# Side-chain edits on a helical binder against a TIGR03943 family putative permease subunit

The target is a TIGR03943 family putative permease subunit from Bacillaceae, possibly one domain of it.

Target sequence: KGKKEFVTKENINLKDDDVLKGMEKIDNYPGEFTGKKLSFKGFVFRDDSSKKEQYFLFRFGIIHCVADSGVYGMLVKKPEGVEWKNDDWIQIEGEISTEFYQPFHANIPVLEVTKWNKVEQPKEQYVFRGAD

Starting binder, a 93-residue minibinder: NEEKEEELEELEEEKEYLEVQYNQLKIDRFFTSVRIYTLQKLLKEYPSDSKIYKAFKAILDRLLEKLEELNEEIEEKKEEIQEVERKIEELEN

Co-folded model of the target and the binder:
């Protein structure tokens, strides 16, 4: 039921009302999503522990109330020859795979970028998870 | 030689257990840090006397405390792993 949402699609285009659910599914079932196309928007984040091309793209999300808020997103490989800064807002498109992420000592989902463009920060930065 | 092999196996199992805990703490620290960063920026968009500001600020304050606790736990776990590594090195030499 909840697992089947998104998994049957070849192209997954996450919008504000389903991006939290989509990221949860990708995190919980990464093998089911490998090879699929994914698009979503989020803000750029990286710290010094990542390799040069390793960035995260996140949304700030609320499930029921502020106390259960968190960040949702995935690792993205930045294309060569471009500059991304923390807090840039990006609409991104790519292919889902997995790779070993050394700072976590774990394999995690990653987006191999095929298309992107900078966008303006949404008026409402945070999103809600939505119903199953 | 069998006692030594058993002791090494136990130490290696302890090391693996500690390393799993260490990596889990680092992941929690990373996401806690991103939440803190995001809340600090989000708070700028609300009046400081609004209910939503006060709710986000309370969460931020708890996360800042949690981050300090995570940093301490991570250092403690790192030291535990180093001690087990020293014990393994001594047995192998």
């Amino acid at each position: 039921k909840g697992k089947k949402e998104f998994v049957t699609k070849e192209n997954i285009n996450l919008k504000d009302d389903d991006v939290l659910k989509g990221m949860e599914k990708i995190d919980n079932y990464p093998g089911e999503f490998t090879g699929k196309k994914l698009s979503f928007k989020g803000f750029v984040f990286r710290d010094d522990s990542s390799k040069k091309e390793q960035y995260f793209l996140f949304r700030f999300g609320i499930i029921h109330c502020v106390a259960d808020s968190g960040v949702y997103g995935m690792l993205v490989k930045k294309p060569e020859g471009v500059e991304w800064k923390n807090d840039d807002w990006i609409q991104i498109e790519g292919e889902i795979s997995t790779e070993f992420y050394q700072p976590f000592h774990a394999n995690i989902p990653v987006l191999e970028v095929t298309k992107w463009n900078k966008v303006e920060q949404p008026k409402e930065q945070y999103v809600f998870r939505g119903a199953d | 030689n069998e006692e030594k092999e058993e002791e090494l196996e136990e130490l290696e199992e302890e090391k693996e257990y500690l390393e799993v805990q260490y990596n889990q703490l680092k992941i929690d620290r990373f996401f806690t840090s991103v939440r803190i960063y995001t809340l600090q920026k989000l708070l700028k968009e609300y009046p400081s006397d609004s209910k939503i500001y006060k709710a986000f600020k309370a969460i931020l304050d708890r996360l800042l405390e949690k981050l300090e606790e995570l940093n301490e736990e991570i250092e403690e776990k790192k030291e535990e792993i180093q001690e087990v590594e020293r014990k393994i090195e001594e047995l192998e030499n």

Structures and binding changes alike are a computational model's predictions; none of them has been observed in an experiment.

## V34I/E45D

The first step makes two edits in helix 1 of the binder, V34I and E45D. Affinity class for the pair, as predicted: heavily compromised. The starting design remains the working design. The contacts explain little of this. I34 still lies against the target's F45, F58 and V71, as V34 did, and D45 keeps the hydrogen bonds of E45 to Q121 and Q125. Elsewhere, the binder's N23 loses H105 and its F30 loses F58, modest changes beside so large a predicted drop.

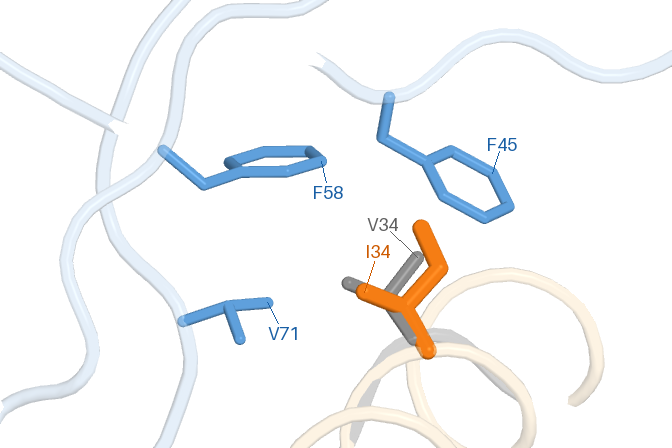
Close-up of V34I, with the old side chain in gray, the new one in orange and the target's F45, F58 and V71 in blue. In every panel, a dashed line is a polar contact in that particular model; the description keeps to bonds found in a majority of the models.

## F30M/K41R

This step edits two more helix 1 residues, F30M and K41R. Applied to the working design, the pair strongly disfavors binding in the model, and it is not kept. In the working design, F30 sits among the target's F45, F56, F58 and F104, while K41 forms a salt bridge with D87. Neither M30 nor R41 is placed with confidence, so the new contacts cannot be read and the cause stays open. K41R does at least preserve the positive charge.

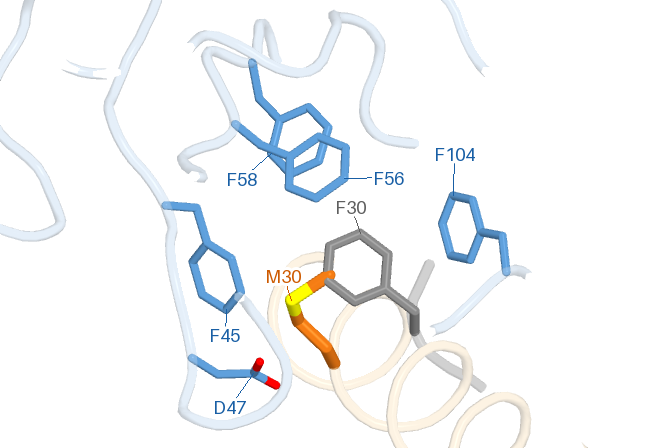
Close-up of F30M beside the target's F45, F56, F58 and F104.

## F30M/R35S

Here F30M is paired with R35S, one helical turn or so further along helix 1. The double variant binds the target about equally well, by prediction, and the working design stands. M30 keeps F56 and F104 but loses F45 and F58. R35 had lain against G70 and V71, with its side chain hydrogen-bonded to the backbone of S69; S35 touches G70 and bonds to the backbone of V71 instead. A small polar side chain can plausibly take over that role from a long charged one. Around the edits, the binder's F56 gains I62, while N23 loses H105 and Y37 loses F45.

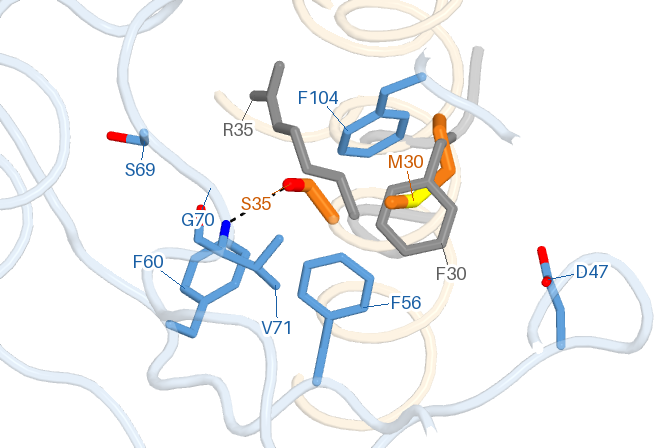
Close-up of F30M/R35S, with the target's F56, F104, G70 and V71 among the residues drawn.

## L39A/E45L

Both edits again fall in helix 1: L39A and E45L. Together they are predicted to weaken binding to the target, and the working design is unchanged. L39 rests on the target's F60, and A39 has no steady contact, probably because its side chain is too small to fill the space. E45 holds hydrogen bonds to Q121 and Q125 that an apolar leucine cannot make; L45 only grazes the two glutamines. The loss cannot be divided between the edits.

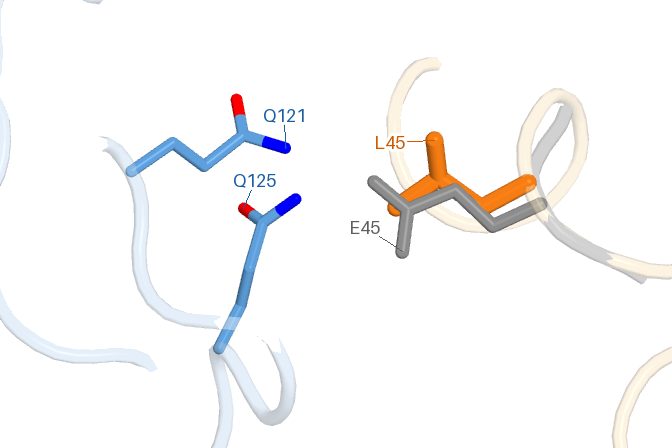
Close-up of E45L near the target's Q121 and Q125.

## R35T/A55G

R35T in helix 1 is joined by A55G in helix 2. The effect on binding, judged against the working design, is a predicted improvement, so both edits are carried forward. T35 touches G70, and its side chain hydrogen-bonds to the backbone of V71, replacing the bond R35 made to the backbone of S69. A short polar side chain plausibly suits this glycine-containing stretch. A55 had made only slight contact with V66, and G55 makes none that lasts. The binder's F56 shifts from V66 to I62, and N23 loses H105. No variant separates the two edits.

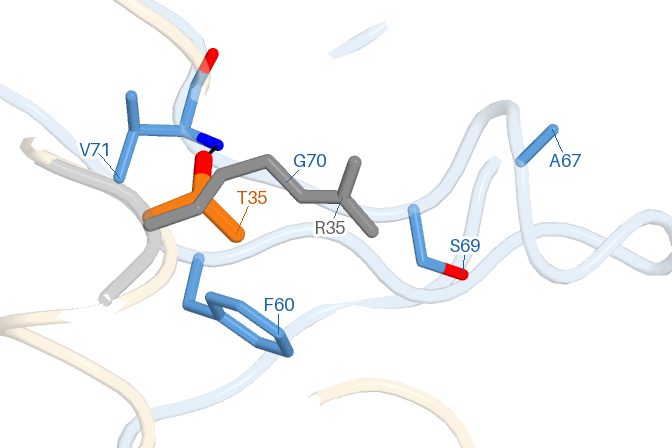
Close-up of R35T, with the target's S69, G70 and V71 among the residues shown.

## F30M/F56L

On the updated working design, F30M returns, now with F56L in helix 2. With both applied, binding is expected to go down sharply, and neither is kept. M30 retains the target's F56 and F104 but loses F45. The binder's F56 had covered F60, I62 and Y126; L56 reaches only I62. Removing two aromatic rings at once from a surface rich in aromatic residues may be costly. Contacts also vanish nearby: Y37 loses F45, and K41 loses D87.

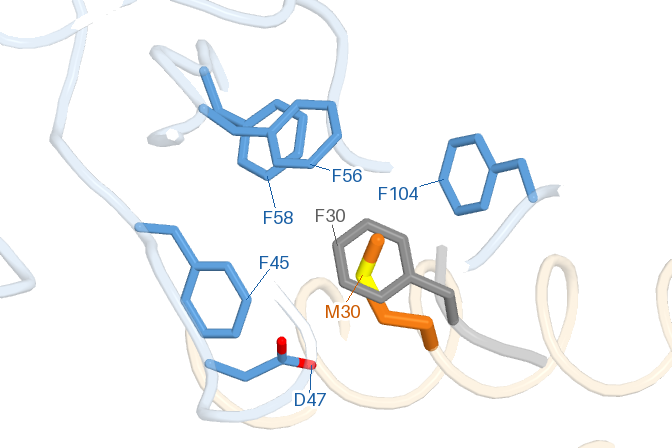
Close-up of F30M by the target's F45, F56, F58 and F104.

## Y37R/I59L

This step combines Y37R in helix 1 with I59L in helix 2. Affinity class for the pair is predicted as improved, and both edits join the working design. Y37 had touched F45 and hydrogen-bonded to D87. R37 still touches F45 but meets D87 with a salt bridge, an attraction between opposite charges that may account for part of the gain. L59 moves from V66 to A67 and S69, and the neighboring R62 gains a side-chain hydrogen bond to the backbone of A67. The shares of the two edits remain unknown.

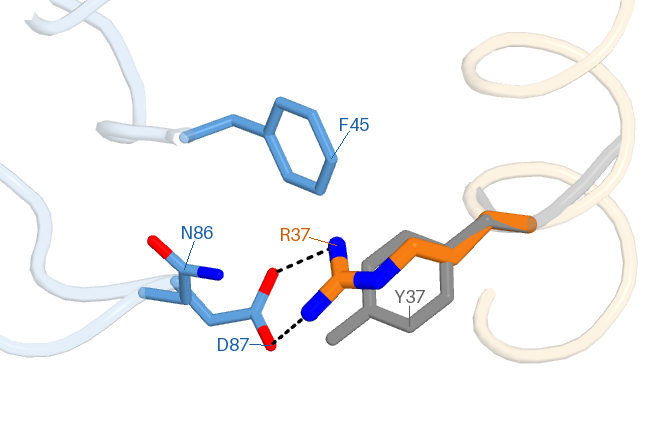
Close-up of Y37R facing the target's F45 and D87.

## N23Y/F56L

N23Y, near the start of helix 1, comes with F56L in helix 2. Applied to the working design, the pair is predicted to be binding-neutral and is not adopted. Y23 keeps the contact with H105 that N23 made. The binder's F56 covers F60, I62, V66 and Y126, whereas L56 only brushes F60 and I62. L59 also loses A67 and S69. With so much contact lost, a predicted drop in binding would have been unsurprising, and the listed contacts do not show what offsets it.

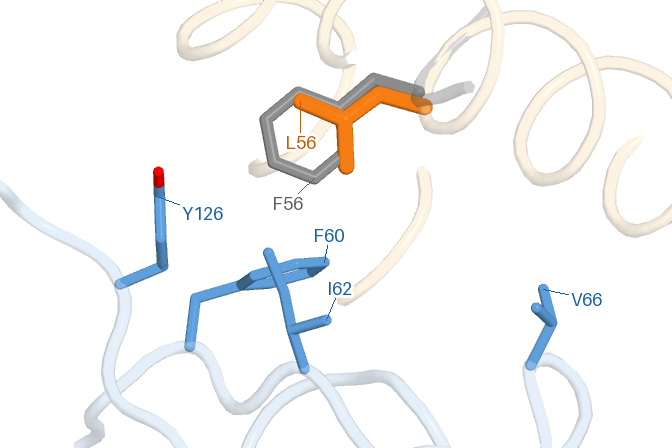
Close-up of F56L near the target's F60, I62, V66 and Y126.

## I52N/L59M

Both edits are in helix 2: I52N and L59M. This variant probably binds about as well as the working design, according to the model, and the latter is retained. I52 and N52 alike make only slight contact with Y126, so a polar residue is plausibly tolerated there. M59 keeps S69 and trades A67 for V66, remaining an apolar side chain on the same patch. The binder's F56 loses F60, and R62 loses its bond to the backbone of A67, without a predicted penalty.

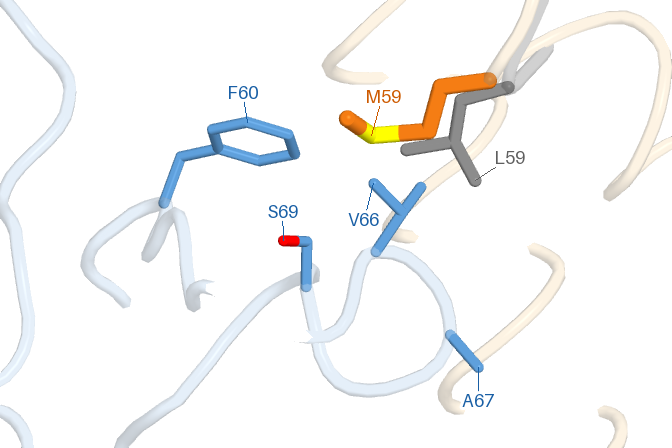
Close-up of L59M with the target's V66, A67 and S69.

## R37H/L39Q

Two helix 1 positions change: R37H and L39Q. Together they are predicted to weaken binding to the target, and the working design stays. H37 still touches F45 and hydrogen-bonds to D87, but the salt bridge is gone; histidine carries a full positive charge less readily than arginine, which may matter here. Q39 keeps contact with F60, though it sets a polar group against an aromatic ring. T35 also loses both G70 and its bond to the backbone of V71. Either edit could be responsible.

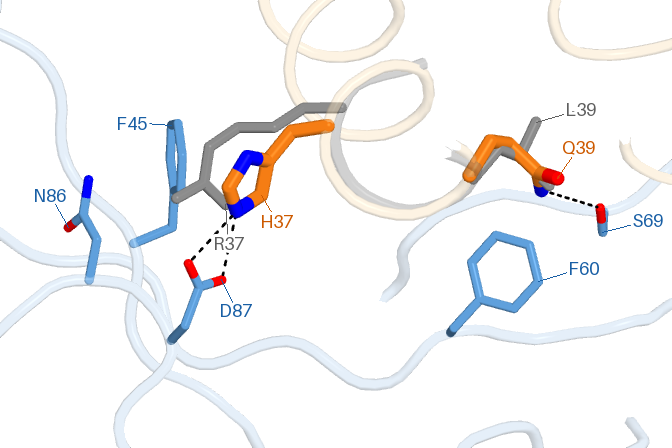
Close-up of R37H/L39Q, including the target's F45, F60 and D87.

## E45F/R62Y

E45F in helix 1 is combined with R62Y in helix 2. Judged against the working design, the predicted effect on binding is neutral, and the edits are set aside. E45 now makes only slight contact with Q121 and Q125, so little is given up when the binder's new F45 settles on Q125. Y62 touches A67, replacing the side-chain hydrogen bond R62 made to that residue's backbone. L59 loses A67, while T38 gains V71.

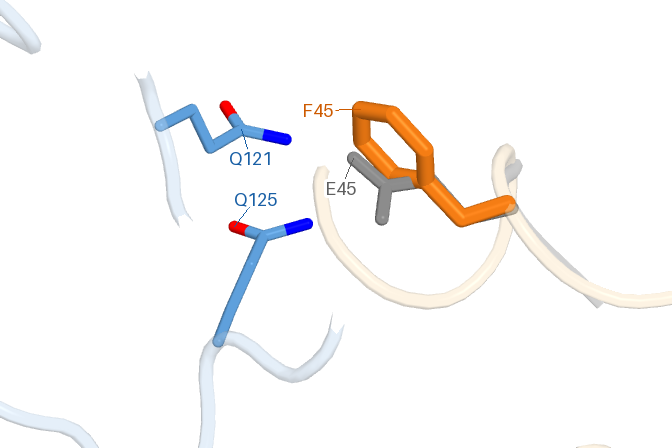
Close-up of E45F at the target's Q121 and Q125.

## F30Y/R37M

The edits F30Y and R37M both lie in helix 1. With them in place, binding is expected to fall steeply, and the working design is unchanged. Y30 keeps the target's F45, F56 and F104 but loses F58. M37 still touches F45 but, being uncharged, cannot form the salt bridge with D87, a likely contributor to the loss. F30Y also adds a hydroxyl group among aromatic residues, and its share cannot be isolated.

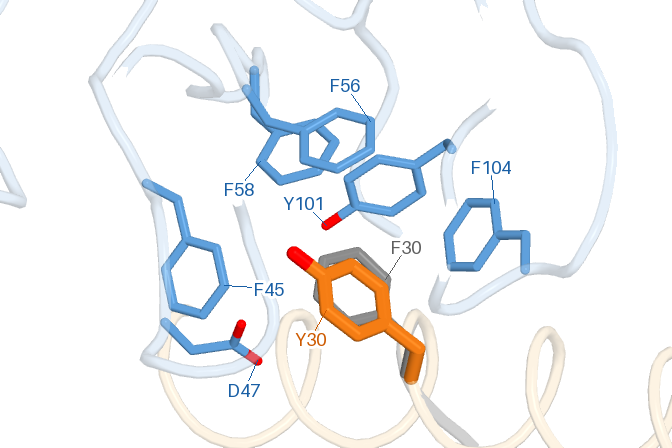
Close-up of F30Y among the target's F45, F56, F58 and F104.

## R37Q/L39F

Position 37 changes again, as R37Q, this time with L39F. Affinity class for the pair is predicted as severely compromised, and neither edit is kept. Q37 barely meets F45 and loses the salt bridge with D87, consistent with a need for positive charge at this position. F39 still touches F60, so that contact alone gives no sign of trouble. Further along, the binder's F56 loses F60 and L59 loses S69.

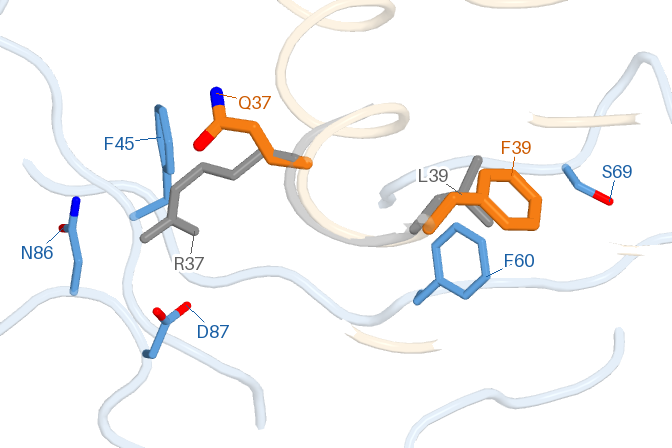
Close-up of R37Q/L39F, including the target's F45, F60 and D87.

## L42F/L59A

L42F in helix 1 is tried with L59A in helix 2. Applied to the working design, the pair neither favors nor disfavors binding in the model, and it is not carried forward. F42 keeps L42's contacts with F60 and Q125. A59 swaps A67 and S69 for V66. K41 gives up its salt bridge with D87 and hydrogen-bonds to Q121 and Q125 instead, an exchange of polar partners that may help balance the result.

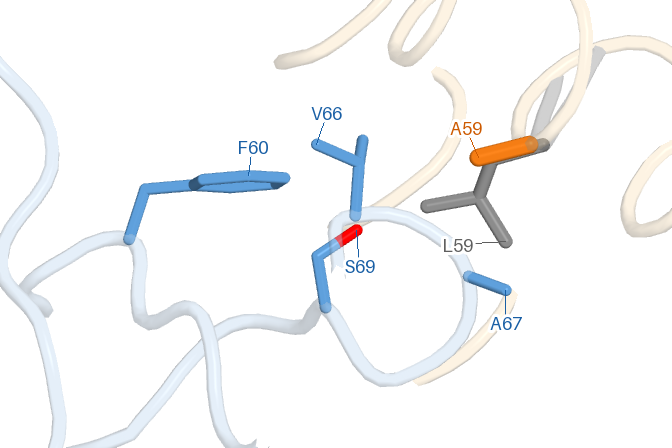
Close-up of L59A by the target's V66, A67 and S69.

## Y46L/G55E

Y46L lies in the loop between the helices and G55E in helix 2. The variant is predicted to bind about equally well, and the working design remains. Y46 had only slight contact with E124 and Y126, and L46 has none that is steady. E55 rests on V66, where G55 made slight contact. Both sites probably sit at the margin of the interface.

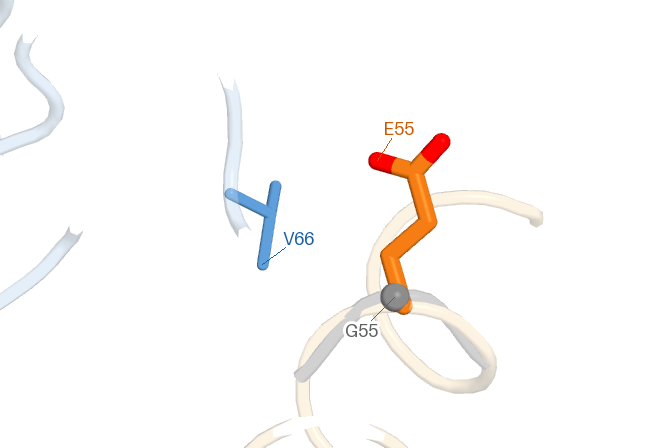
Close-up of G55E next to the target's V66.

## F30W/Y46L

F30W in helix 1 is combined with the loop edit Y46L. Together they leave predicted binding to the target as it is, so the working design is kept. W30 retains every contact of F30, with F45, F56, F58 and F104, and adds a hydrogen bond to D47. Its large aromatic side chain is plausibly a fair substitute here. T35, however, loses G70 and its bond to the backbone of V71.

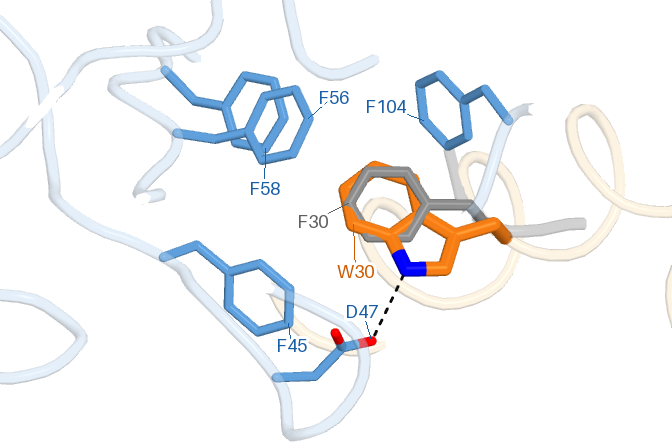
Close-up of F30W with the target's D47, F45, F56, F58 and F104.

## I27M/L42Y

Both edits are in helix 1: I27M and L42Y. The effect on binding, judged against the working design, is predicted to be neutral, and neither edit is adopted. M27 still touches F104, and Y42 still touches F60 and Q125, so one apolar residue replaces another and an aromatic ring covers the leucine's site. Y46 gains Y126, while L59 loses A67.

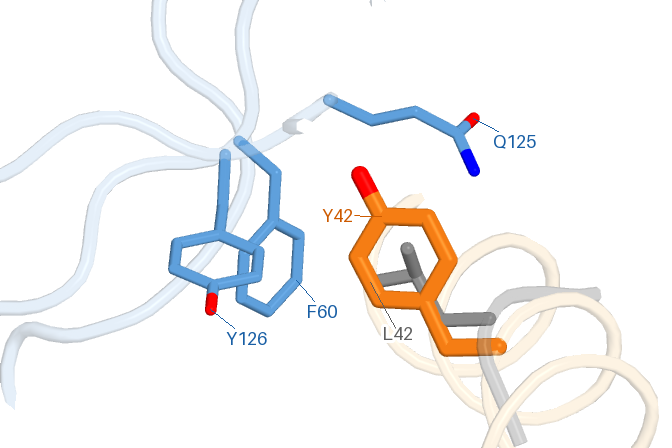
Close-up of L42Y near the target's F60, Q125 and Y126.

## T35F/R37Y

This step changes two helix 1 residues, T35F and R37Y. With both applied, binding is expected to go down, and the working design stands. F35 touches F60, S69 and G70 but cannot replace the side-chain hydrogen bond to the backbone of V71. Y37 touches F45 and hydrogen-bonds to D87, without the salt bridge of R37. Losing both polar interactions may explain the decline, though the edits are not separated.

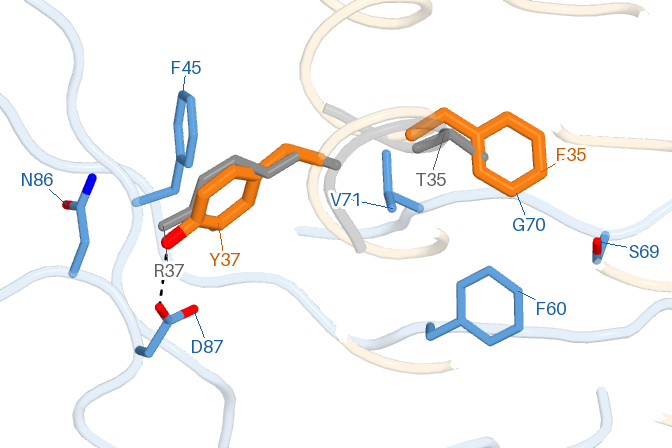
Close-up of T35F/R37Y, including the target's F45, G70, V71 and D87.

## The resulting design

The best design overall is the one carrying R35T, A55G, Y37R and I59L, and it is predicted to bind better than the start.

Final binder sequence: NEEKEEELEELEEEKEYLEVQYNQLKIDRFFTSVTIRTLQKLLKEYPSDSKIYKGFKALLDRLLEKLEELNEEIEEKKEEIQEVERKIEELEN

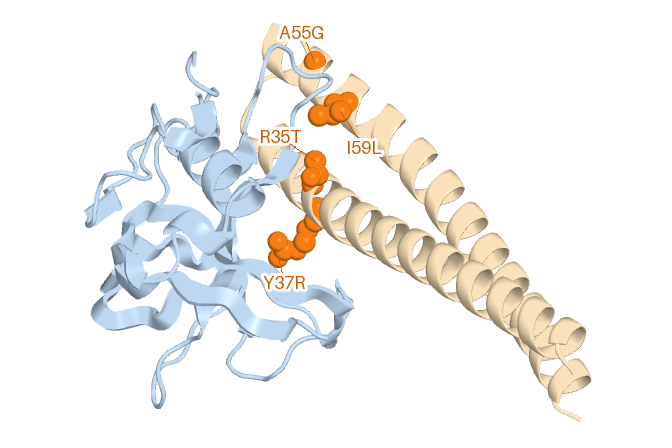
The whole final complex, with the target in pale blue, the binder in pale orange and the side chains that differ from the start as orange spheres.

## What this target wants from a binder

The predictions favor a mostly apolar helix 1 with a few well-placed polar contacts. At position 30, a large aromatic residue facing the target's F45, F56, F58 and F104 is the safer choice: tryptophan is tolerated, while methionine and tyrosine each appear in strongly weakened pairs, though methionine is also neutral in one. Leucine is favored at 39, against F60; alanine, glutamine and phenylalanine all occur in weakened pairs.

Position 37 favors arginine, which pairs with D87. Histidine, methionine, glutamine and tyrosine all lose that salt bridge, and every pair containing them is predicted to be worse, though never in isolation. Position 35 favors a small residue able to hydrogen-bond to the backbone of V71; threonine is in an improved pair, serine in a neutral one and phenylalanine in a weakened one.

In helix 2, position 59 accepts apolar residues of several sizes, and phenylalanine at 56 makes broad contact, although leucine there gives mixed results. Positions 46, 52 and 55 appear permissive. The main things to avoid are losing the positive charge opposite D87 and trimming the side chain over F60. Because every step joins two edits, these remain tendencies rather than settled rules.